# A minibinder against a HicB-like antitoxin

The target was a HicB-like antitoxin domain-containing protein from Lactobacillaceae.

Target sequence: MTIVTYPIILHPETIGGYSVEVPDIAGGSWTQGETVGEAIAMAQDLIGTVLQNEEEFPEPTPITNLELREDDFSAFANVDLGEFRKTHATTDQPET

Starting binder: SKVIKKLLKFQRRLKKVLKKLLPGIKKIRIHIVIYDSEVEKVLDEIDEDELIEKIVKKVIKAVKKNPNYNDVIFPVKNKKGKVVGEFYIIASN

Predicted complex (target, then binder):
């Protein structure tokens, strides 16, 4: 069982929805969702997608060390990579 | 920031174009992975229509080869050819 947890930064956008930053993935990564719940789910999907084929995982930044801008707030994205790999396994694997 | 708002509008536009051209695809998810902070400048200066066209061509090609699930990575390069970021486009039925 491989469960990873990363802090994420959500920013409500004036055009609607939320942008989400995942600072520990590469040099920082972004996704978005229309609601807070969707934005967190998209961050989980980003983390799983990038890490599913990796053997080593980046060290999470402590949530208290995040630099939050005006109107930003933080959350934790918890991803079970074992379950992620099962539900996102490739289907284009022909057997003869 | 202005770059972030442009990226949100870009993602929405790209998703709309892909859904119109690939009606069998139920979900399209787009993520942006950053390797170098220069990516913001490159994305701000890039011709959005040209970028959409290039990404769409790559995704359509991938879906033709595997119509069930595709994880397409599109690199963003600066003028020197350095990859400064990547779009992840995940299309599934």
């Amino acid at each position: 069982m491989t469960i990873v947890t990363y802090p994420i930064i959500l920013h409500p956008e004036t055009i609607g929805g939320y942008s989400v930053e995942v600072p520990d993935i590469a040099g920082g990564s972004w996704t978005q969702g229309e609601t807070v719940g969707e934005a967190i789910a998209m961050a989980q999907d980003l983390i799983g997608t990038v890490l599913q084929n990796e053997e080593e995982f980046p060290e999470p930044t402590p949530i208290t060390n995040l630099e939050l801008r005006e109107d930003d707030f933080s959350a934790f994205a918890n991803v079970d990579l074992g379950e992620f790999r099962k539900t996102h396994a490739t289907t284009d694997q022909p057997e003869t | 920031s202005k770059v972030i708002k442009k990226l949100l509008k870009f993602q929405r536009r790209l998703k709309k174009v892909l859904k119109k051209l690939l009606p069998g695809i139920k979900k399209i998810r787009i993520h942006i992975v950053i390797y170098d902070s220069e990516v913001e400048k490159v994305l701000d200066e890039i011709d959005e229509d040209e970028l959409i066209e290039k990404i769409v061509k790559k995704v359509i090609k991938a879906v033709k080869k595997n119509p069930n699930y595709n994880d397409v990575i599109f690199p963003v390069k600066n003028k020197k050819g350095k990859v400064v970021g990547e779009f992840y486009i995940i299309a599934s039925n």

All structures here were computed, and every effect on binding is a prediction, not a measurement.

## The first helix and the start of the first strand

The first step was Leu8→Val/Gln11→Ile/Glu40→Asn. In the binder's first helix, Leu8 lay against target Glu13, Ile15 and Gln32, and Gln11 grazed that same glutamine; Glu40, in the second helix, had no lasting partner. The modeled interface was plausibly as stable as before, so the starting design remained the reference, the best so far and the basis for the next step. Val8 no longer reached target Gln32 but Ile11 now packed against it, so a loss and a gain may have canceled.

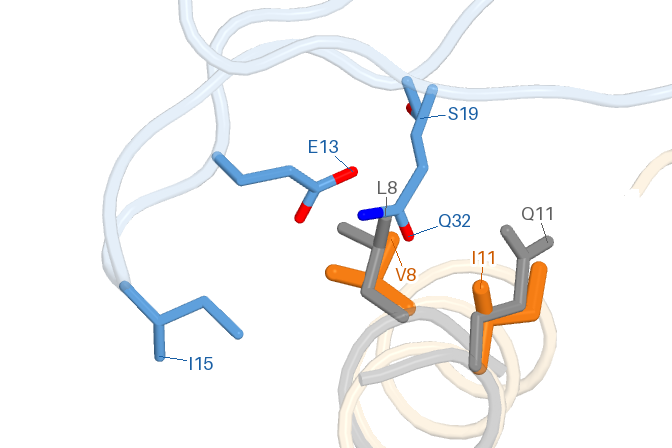
Leu8→Val/Gln11→Ile near target Glu13, Ile15 and Gln32, with old side chains in gray, new ones in orange and target residues in blue. These views use one predicted model apiece and draw its polar contacts as dashes; the text goes by what most predictions agree on, which may be fewer bonds.

Arg29→Thr replaced a first-strand arginine that lay across target Met42 and Asp45 and formed a salt bridge with the aspartate. Modeling suggested that the binder lost much of its affinity, and the mutation was dropped. The variant could not be placed reliably on the target. Threonine was probably too short to reach Asp45 or cover Met42.

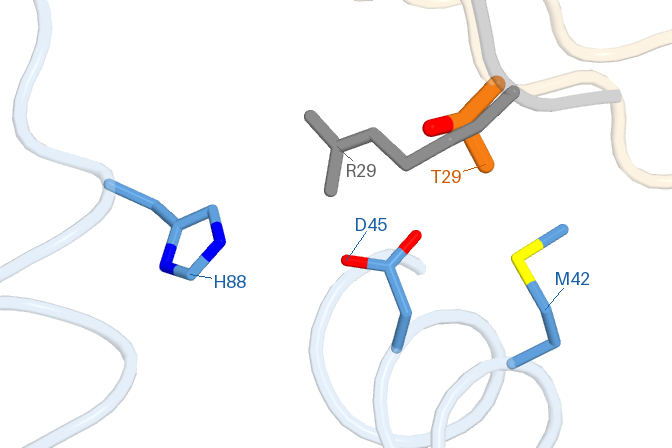
Arg29→Thr, laid onto the earlier design's pose, with target Met42, Asp45 and His88.

Ile4→Arg changed a first-helix residue that rested on target Trp30. Against the reference, predicted binding was judged far better, and this variant took its place. Arg4 kept the tryptophan contact and added target Ser19, despite the nearby positive charge of target Arg69. Binder Lys5 also met target Ile15, and binder Ile30 gained a backbone hydrogen bond to target Gln32. Arginine can lie along an aromatic ring while offering a polar tip, which likely suited this mixed surface.

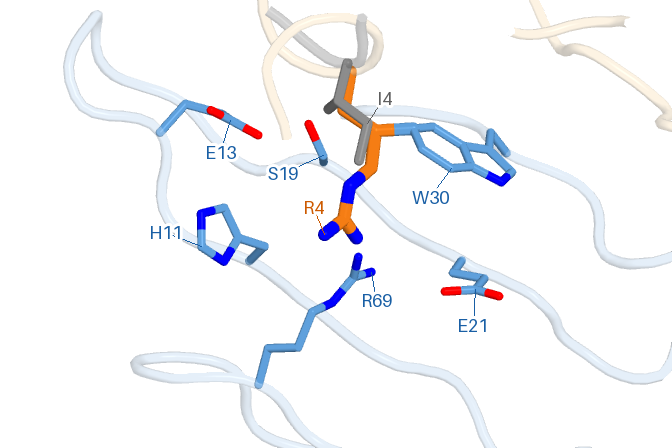
Ile4→Arg among target His11, Glu13, Ser19, Glu21, Trp30 and Arg69.

## The strand pairing and its flanks

Next came His31→Asn/Ile32→Ala/Tyr69→Glu. Binder His31 had hydrogen-bonded to target Thr31 and Asp45 while nestling against Met42 and Leu46. Its neighbor Ile32 paired backbones with target Trp30, and Tyr69, on the binder's second strand, leaned on target His88. Together the mutations produced far looser predicted binding and were discarded. No trustworthy bound arrangement emerged. Loss of the well-connected histidine was a plausible cause, though no variant isolated it.

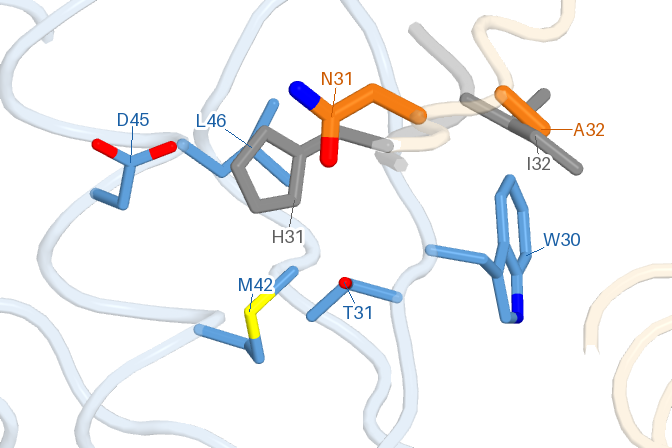
His31→Asn/Ile32→Ala with target Trp30, Thr31, Met42, Asp45 and Leu46.

Arg12→Leu/Val33→His/Asp71→Thr spanned the first helix and the first and second strands. Arg12 had hydrogen-bonded to the target backbone at Ile15 and Gly16 and formed a salt bridge with Glu34. Val33 skimmed target Ala26, Ser29 and Val50, as Asp71 did target Thr49, Gln52 and Thr91. The computed effect on binding was strongly detrimental, and the reference stood. Leu12 merely packed against target Ile15, Thr71 had no stable contact, and His33 pressed on target Ala26, Ser29 and Leu46, hydrogen-bonding to the serine. The contacts gained with Ile4→Arg disappeared. The bulky histidine may have shifted the binder, but the blame could not be apportioned.

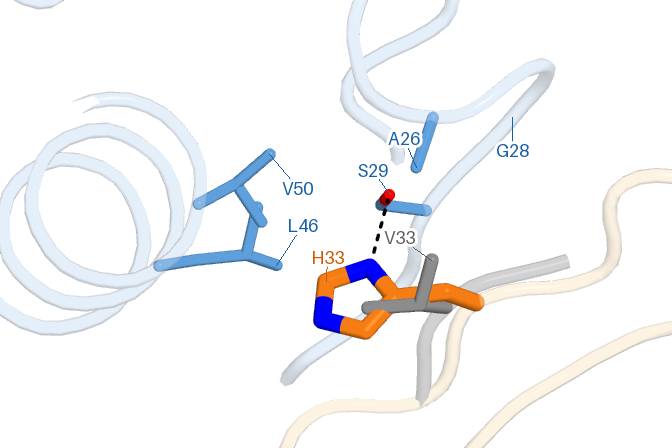
Val33→His beside target Ala26, Ser29, Leu46 and Val50.

Lys15→Thr altered a first-helix lysine that only brushed target Glu38. The modeled interface was plausibly less stable, so lysine stayed. Thr15 made no persistent contact. So faint a touch explained little, although a longer-range attraction to the glutamate may have been lost.

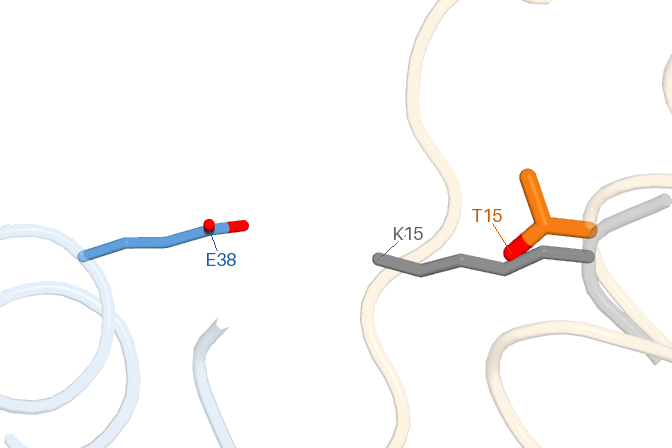
Lys15→Thr near target Glu38.

Val33→Asn revisited the first-strand valine that lightly touched target Ala26, Ser29 and Val50. Modeling suggested that the binder lost affinity, and valine was retained. Asn33 packed only against target Ala26, and binder Ile34 lost its packing on target Gly28. A compact, nonpolar, β-branched residue probably supported the paired strand better than asparagine or, earlier, histidine.

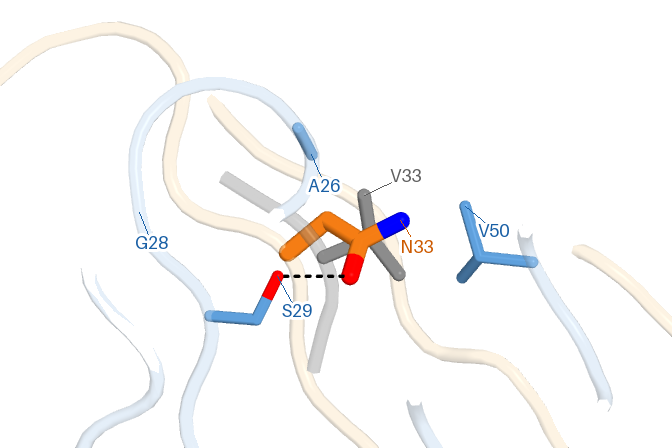
Val33→Asn with target Ala26, Gly28, Ser29 and Val50.

Before Lys9→Thr/Arg29→Glu/Asn66→Glu, the binder's helical Lys9 lay on target Ile15, Arg29 engaged target Met42 and Asp45, and the loop residue Asn66 just reached target Thr90 and Thr91. The variant's predicted binding was judged far worse, and it was set aside. Its position on the target was too uncertain to read contacts from. Glu29 would be expected to repel target Asp45, and losing the arginine had already proved costly, though the other mutations may have contributed.

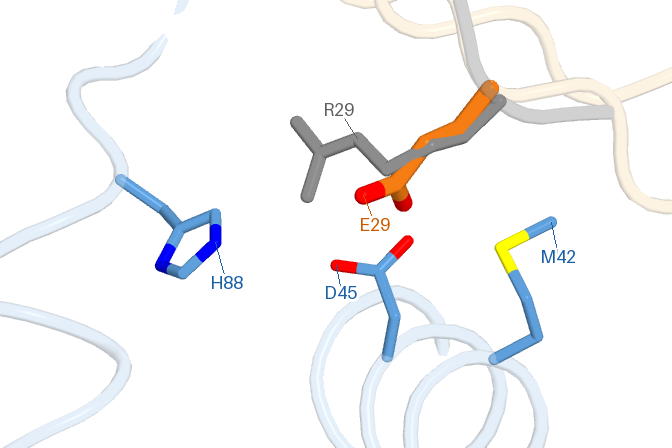
Arg29→Glu, superposed on the earlier design's pose, with target Met42, Asp45 and His88.

Asp71→Lys reversed a charge on the second strand, where the aspartate made glancing contact with target Thr49, Gln52 and Thr91. It produced tighter predicted binding and joined Arg4 in the reference. Lys71 was just as lightly engaged, with target Thr49, Gln52 and Asp92, so packing did not explain the gain. Removing a negative charge near an acidic target may have been what mattered.

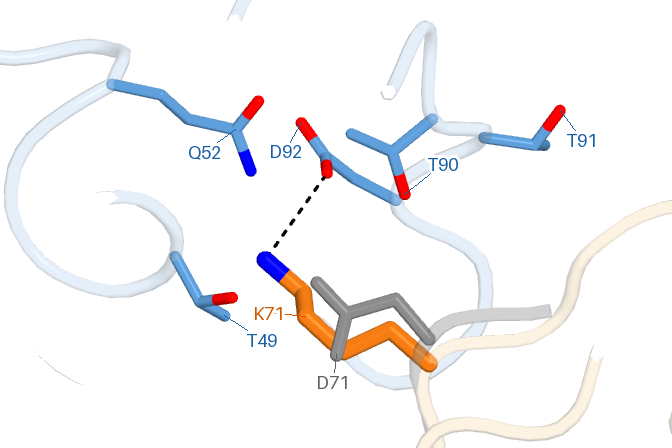
Asp71→Lys near target Thr49, Gln52, Thr91 and Asp92.

Arg29→His/Ile34→Met/Lys71→Val replaced that lysine, the arginine paired with target Asp45, and an isoleucine that packed along target Gly28, Ser29 and Trp30 while its backbone bonded to Gly27 and Gly28. The predicted effect was neutral, and the reference was unchanged. His29 still lay on target Met42 and Asp45, with a hydrogen bond replacing the salt bridge. Met34 kept only the backbone bonds, and Val71 settled on target Thr49. Binder Tyr69 and Tyr88 gained packing on target Ala89 and Val50, respectively, while binder Glu40 lost a contact with target Trp30. Unless opposing effects canceled, neither position 29 nor 71 strictly needed a positive charge.

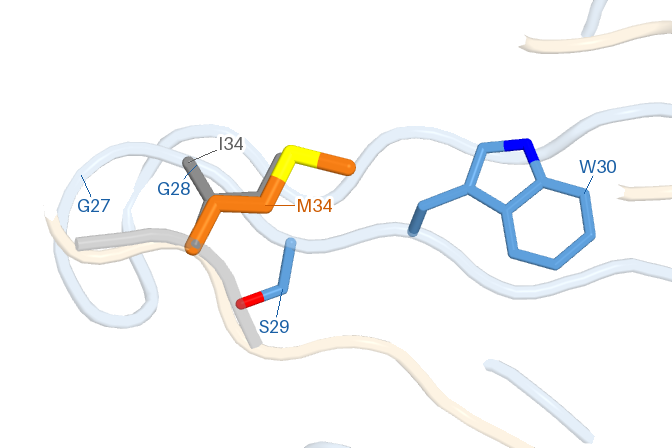
Ile34→Met along target Gly27, Gly28, Ser29 and Trp30.

## The helix face over target Ile15 and Gln32

Leu8→Phe/Ile32→Ala/Ile34→Thr came next. Leu8 sat against target Glu13, Ile15, Gly17 and Gln32. Both isoleucines paired with the target backbone and touched its Trp30, with Ile34 also covering target Gly28 and Ser29. The modeled interface was plausibly more stable, and all three mutations entered the reference.

Phe8 spread over target Glu13, Ile15, Ser19 and Gln32, with a backbone hydrogen bond to the glutamine. Ala32 and Thr34 preserved the strand pairing, and Thr34 added hydrogen bonding to the backbone of target Gly27 and Gly28. Binder Arg4 traded a salt bridge with target Glu21 for one with Glu13, and packed against and hydrogen-bonded to target His11, while binder Lys5 let go of target Thr14 and Ile15. The ring may have filled its site better, but no mutation could be credited alone.

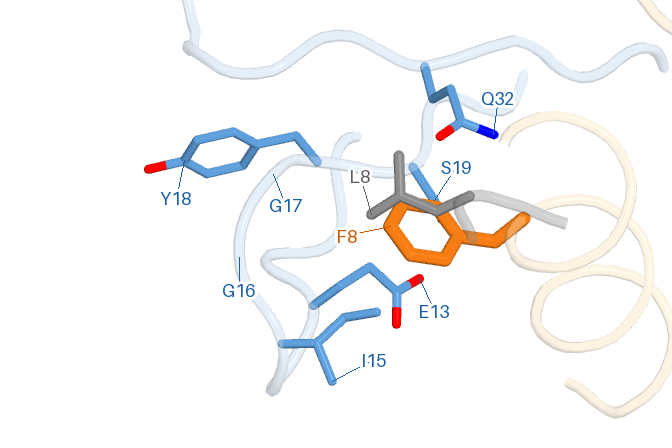
Leu8→Phe against target Glu13, Ile15, Ser19 and Gln32.

Arg12→Ala shortened a side chain that now rested on target Gln32 and formed a salt bridge with Glu34. Modeling suggested that the binder retained its affinity, and the reference kept arginine. Ala12 scarcely reached the glutamine. The salt bridge was apparently worth little, so losing it seemed unlikely to explain the earlier Arg12→Leu/Val33→His/Asp71→Thr result by itself.

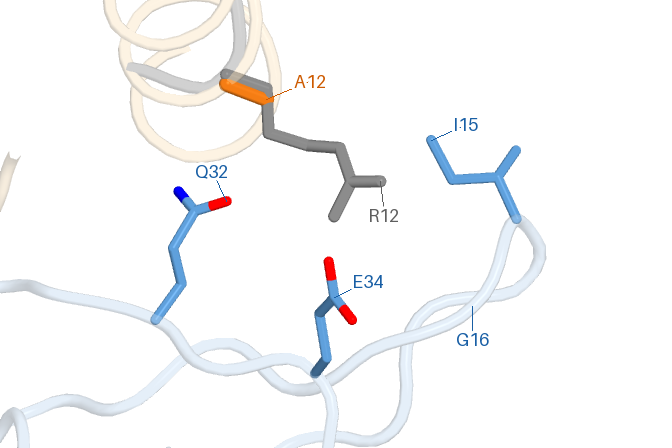
Arg12→Ala near target Ile15, Gly16, Gln32 and Glu34.

Phe8→Arg exchanged the ring lying on target Glu13, Ile15, Ser19 and Gln32 for a charged chain. Predicted binding was judged far worse, and phenylalanine stayed. Arg8 held on to target Glu13 and Gln32, hydrogen-bonded to the Gly16 backbone and formed a salt bridge with Glu34, but left Ile15 and Ser19. Binder Arg12 moved its packing from target Gln32 to Ile15, while binder Gln11 and Ile30 picked up contacts with that glutamine. The new polar bonds probably could not repay the cost of putting a charge where nonpolar packing had been.

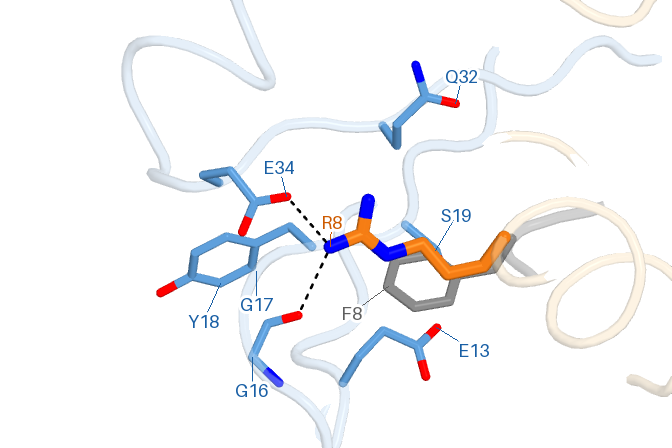
Phe8→Arg with target Glu13, Gly16, Ser19, Gln32 and Glu34.

## The target's C-terminal region and glycine pair

Val72→Lys changed a second-strand residue with no regular target partner. It produced roughly equivalent predicted binding and was not adopted. Lys72 lay against target Glu95 and formed a salt bridge, but pairing with a probably mobile chain end may have offered little.

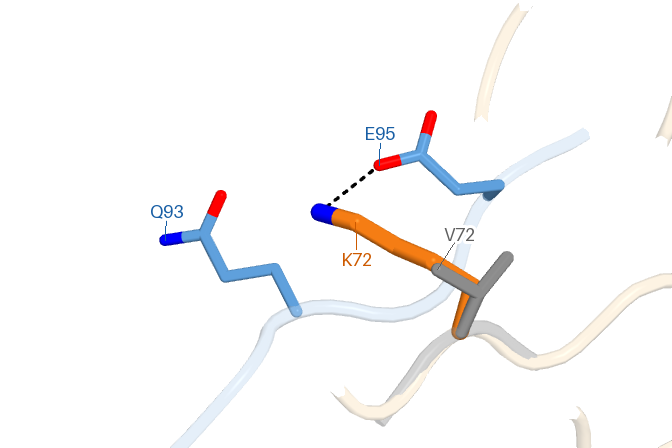
Val72→Lys near target Gln93 and Glu95.

Tyr69→Lys, on the same strand, replaced the ring that leaned on target His88. The computed effect on binding was neutral, and tyrosine remained. Lys69 hydrogen-bonded to the backbone of target Thr87 and touched Thr90, apparently an even trade of peripheral contacts.

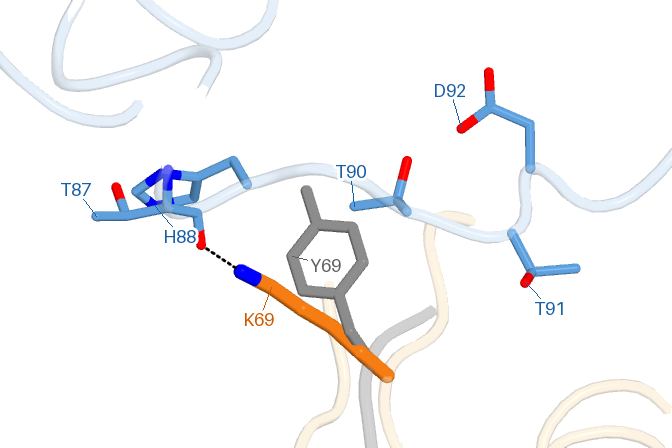
Tyr69→Lys beside target Thr87, His88 and Thr90.

Thr34→Val replaced a first-strand residue that bonded to target Gly27 and Gly28 through both backbone and side chain. The modeled interface was plausibly as stable as before, and threonine was kept. Val34 preserved only the backbone bonds, while binder Val33 and Tyr88 lost their packing on target Ser29 and Val50, respectively. Isoleucine, methionine, threonine and valine had all maintained this pairing, suggesting that the main chain did most of the work.

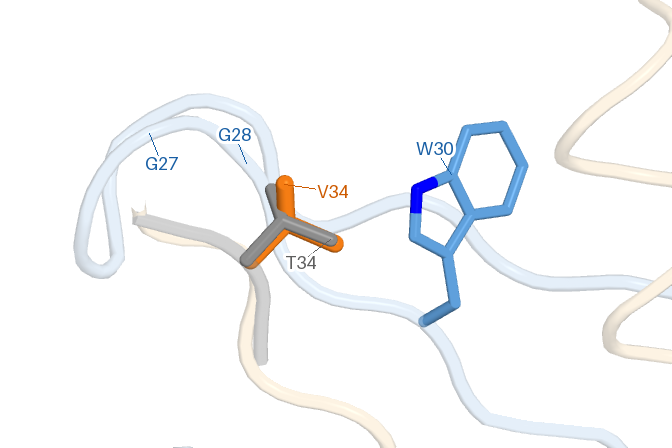
Thr34→Val with target Gly27, Gly28 and Trp30.

## The whole interface

The best design carried Ile4→Arg/Leu8→Phe/Ile32→Ala/Ile34→Thr/Asp71→Lys. It was predicted to bind far better than the start, and its interface was modeled with confidence.

Final binder: SKVRKKLFKFQRRLKKVLKKLLPGIKKIRIHAVTYDSEVEKVLDEIDEDELIEKIVKKVIKAVKKNPNYNKVIFPVKNKKGKVVGEFYIIASN

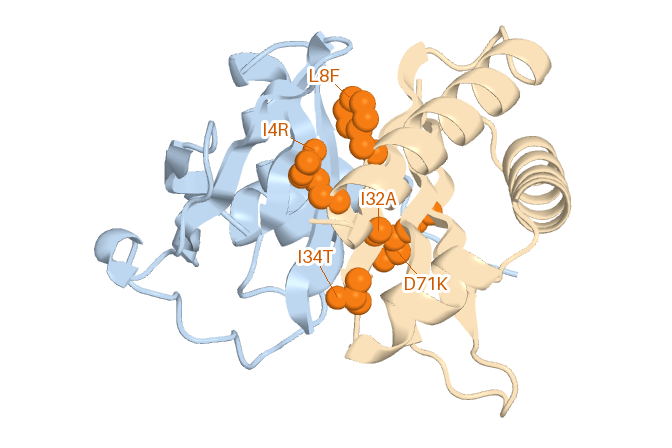
The final complex, with the target in pale blue, the binder in pale orange and side chains that differ from the start as orange spheres.

On the binder's first helix, the predictions favored arginine at 4, lying on target Trp30 and reaching polar neighbors, and a hydrophobic residue at 8, phenylalanine in the best design, over target Ile15 and Gln32. On the first strand they favored intact backbone pairing at 32 and 34, with some freedom of side chain, and a compact valine between them. Position 29 did best with arginine or histidine, able to cover target Met42 and bond to Asp45. Binder His31 looked worth preserving, although it was never changed alone, and the predictions also preferred lysine at 15 and a non-acidic residue such as lysine at 71.

The models argued against arginine at binder position 8, a short or acidic residue at 29, and a polar or bulky one at 33. Salt bridges from positions 12 and 72 made little predicted difference.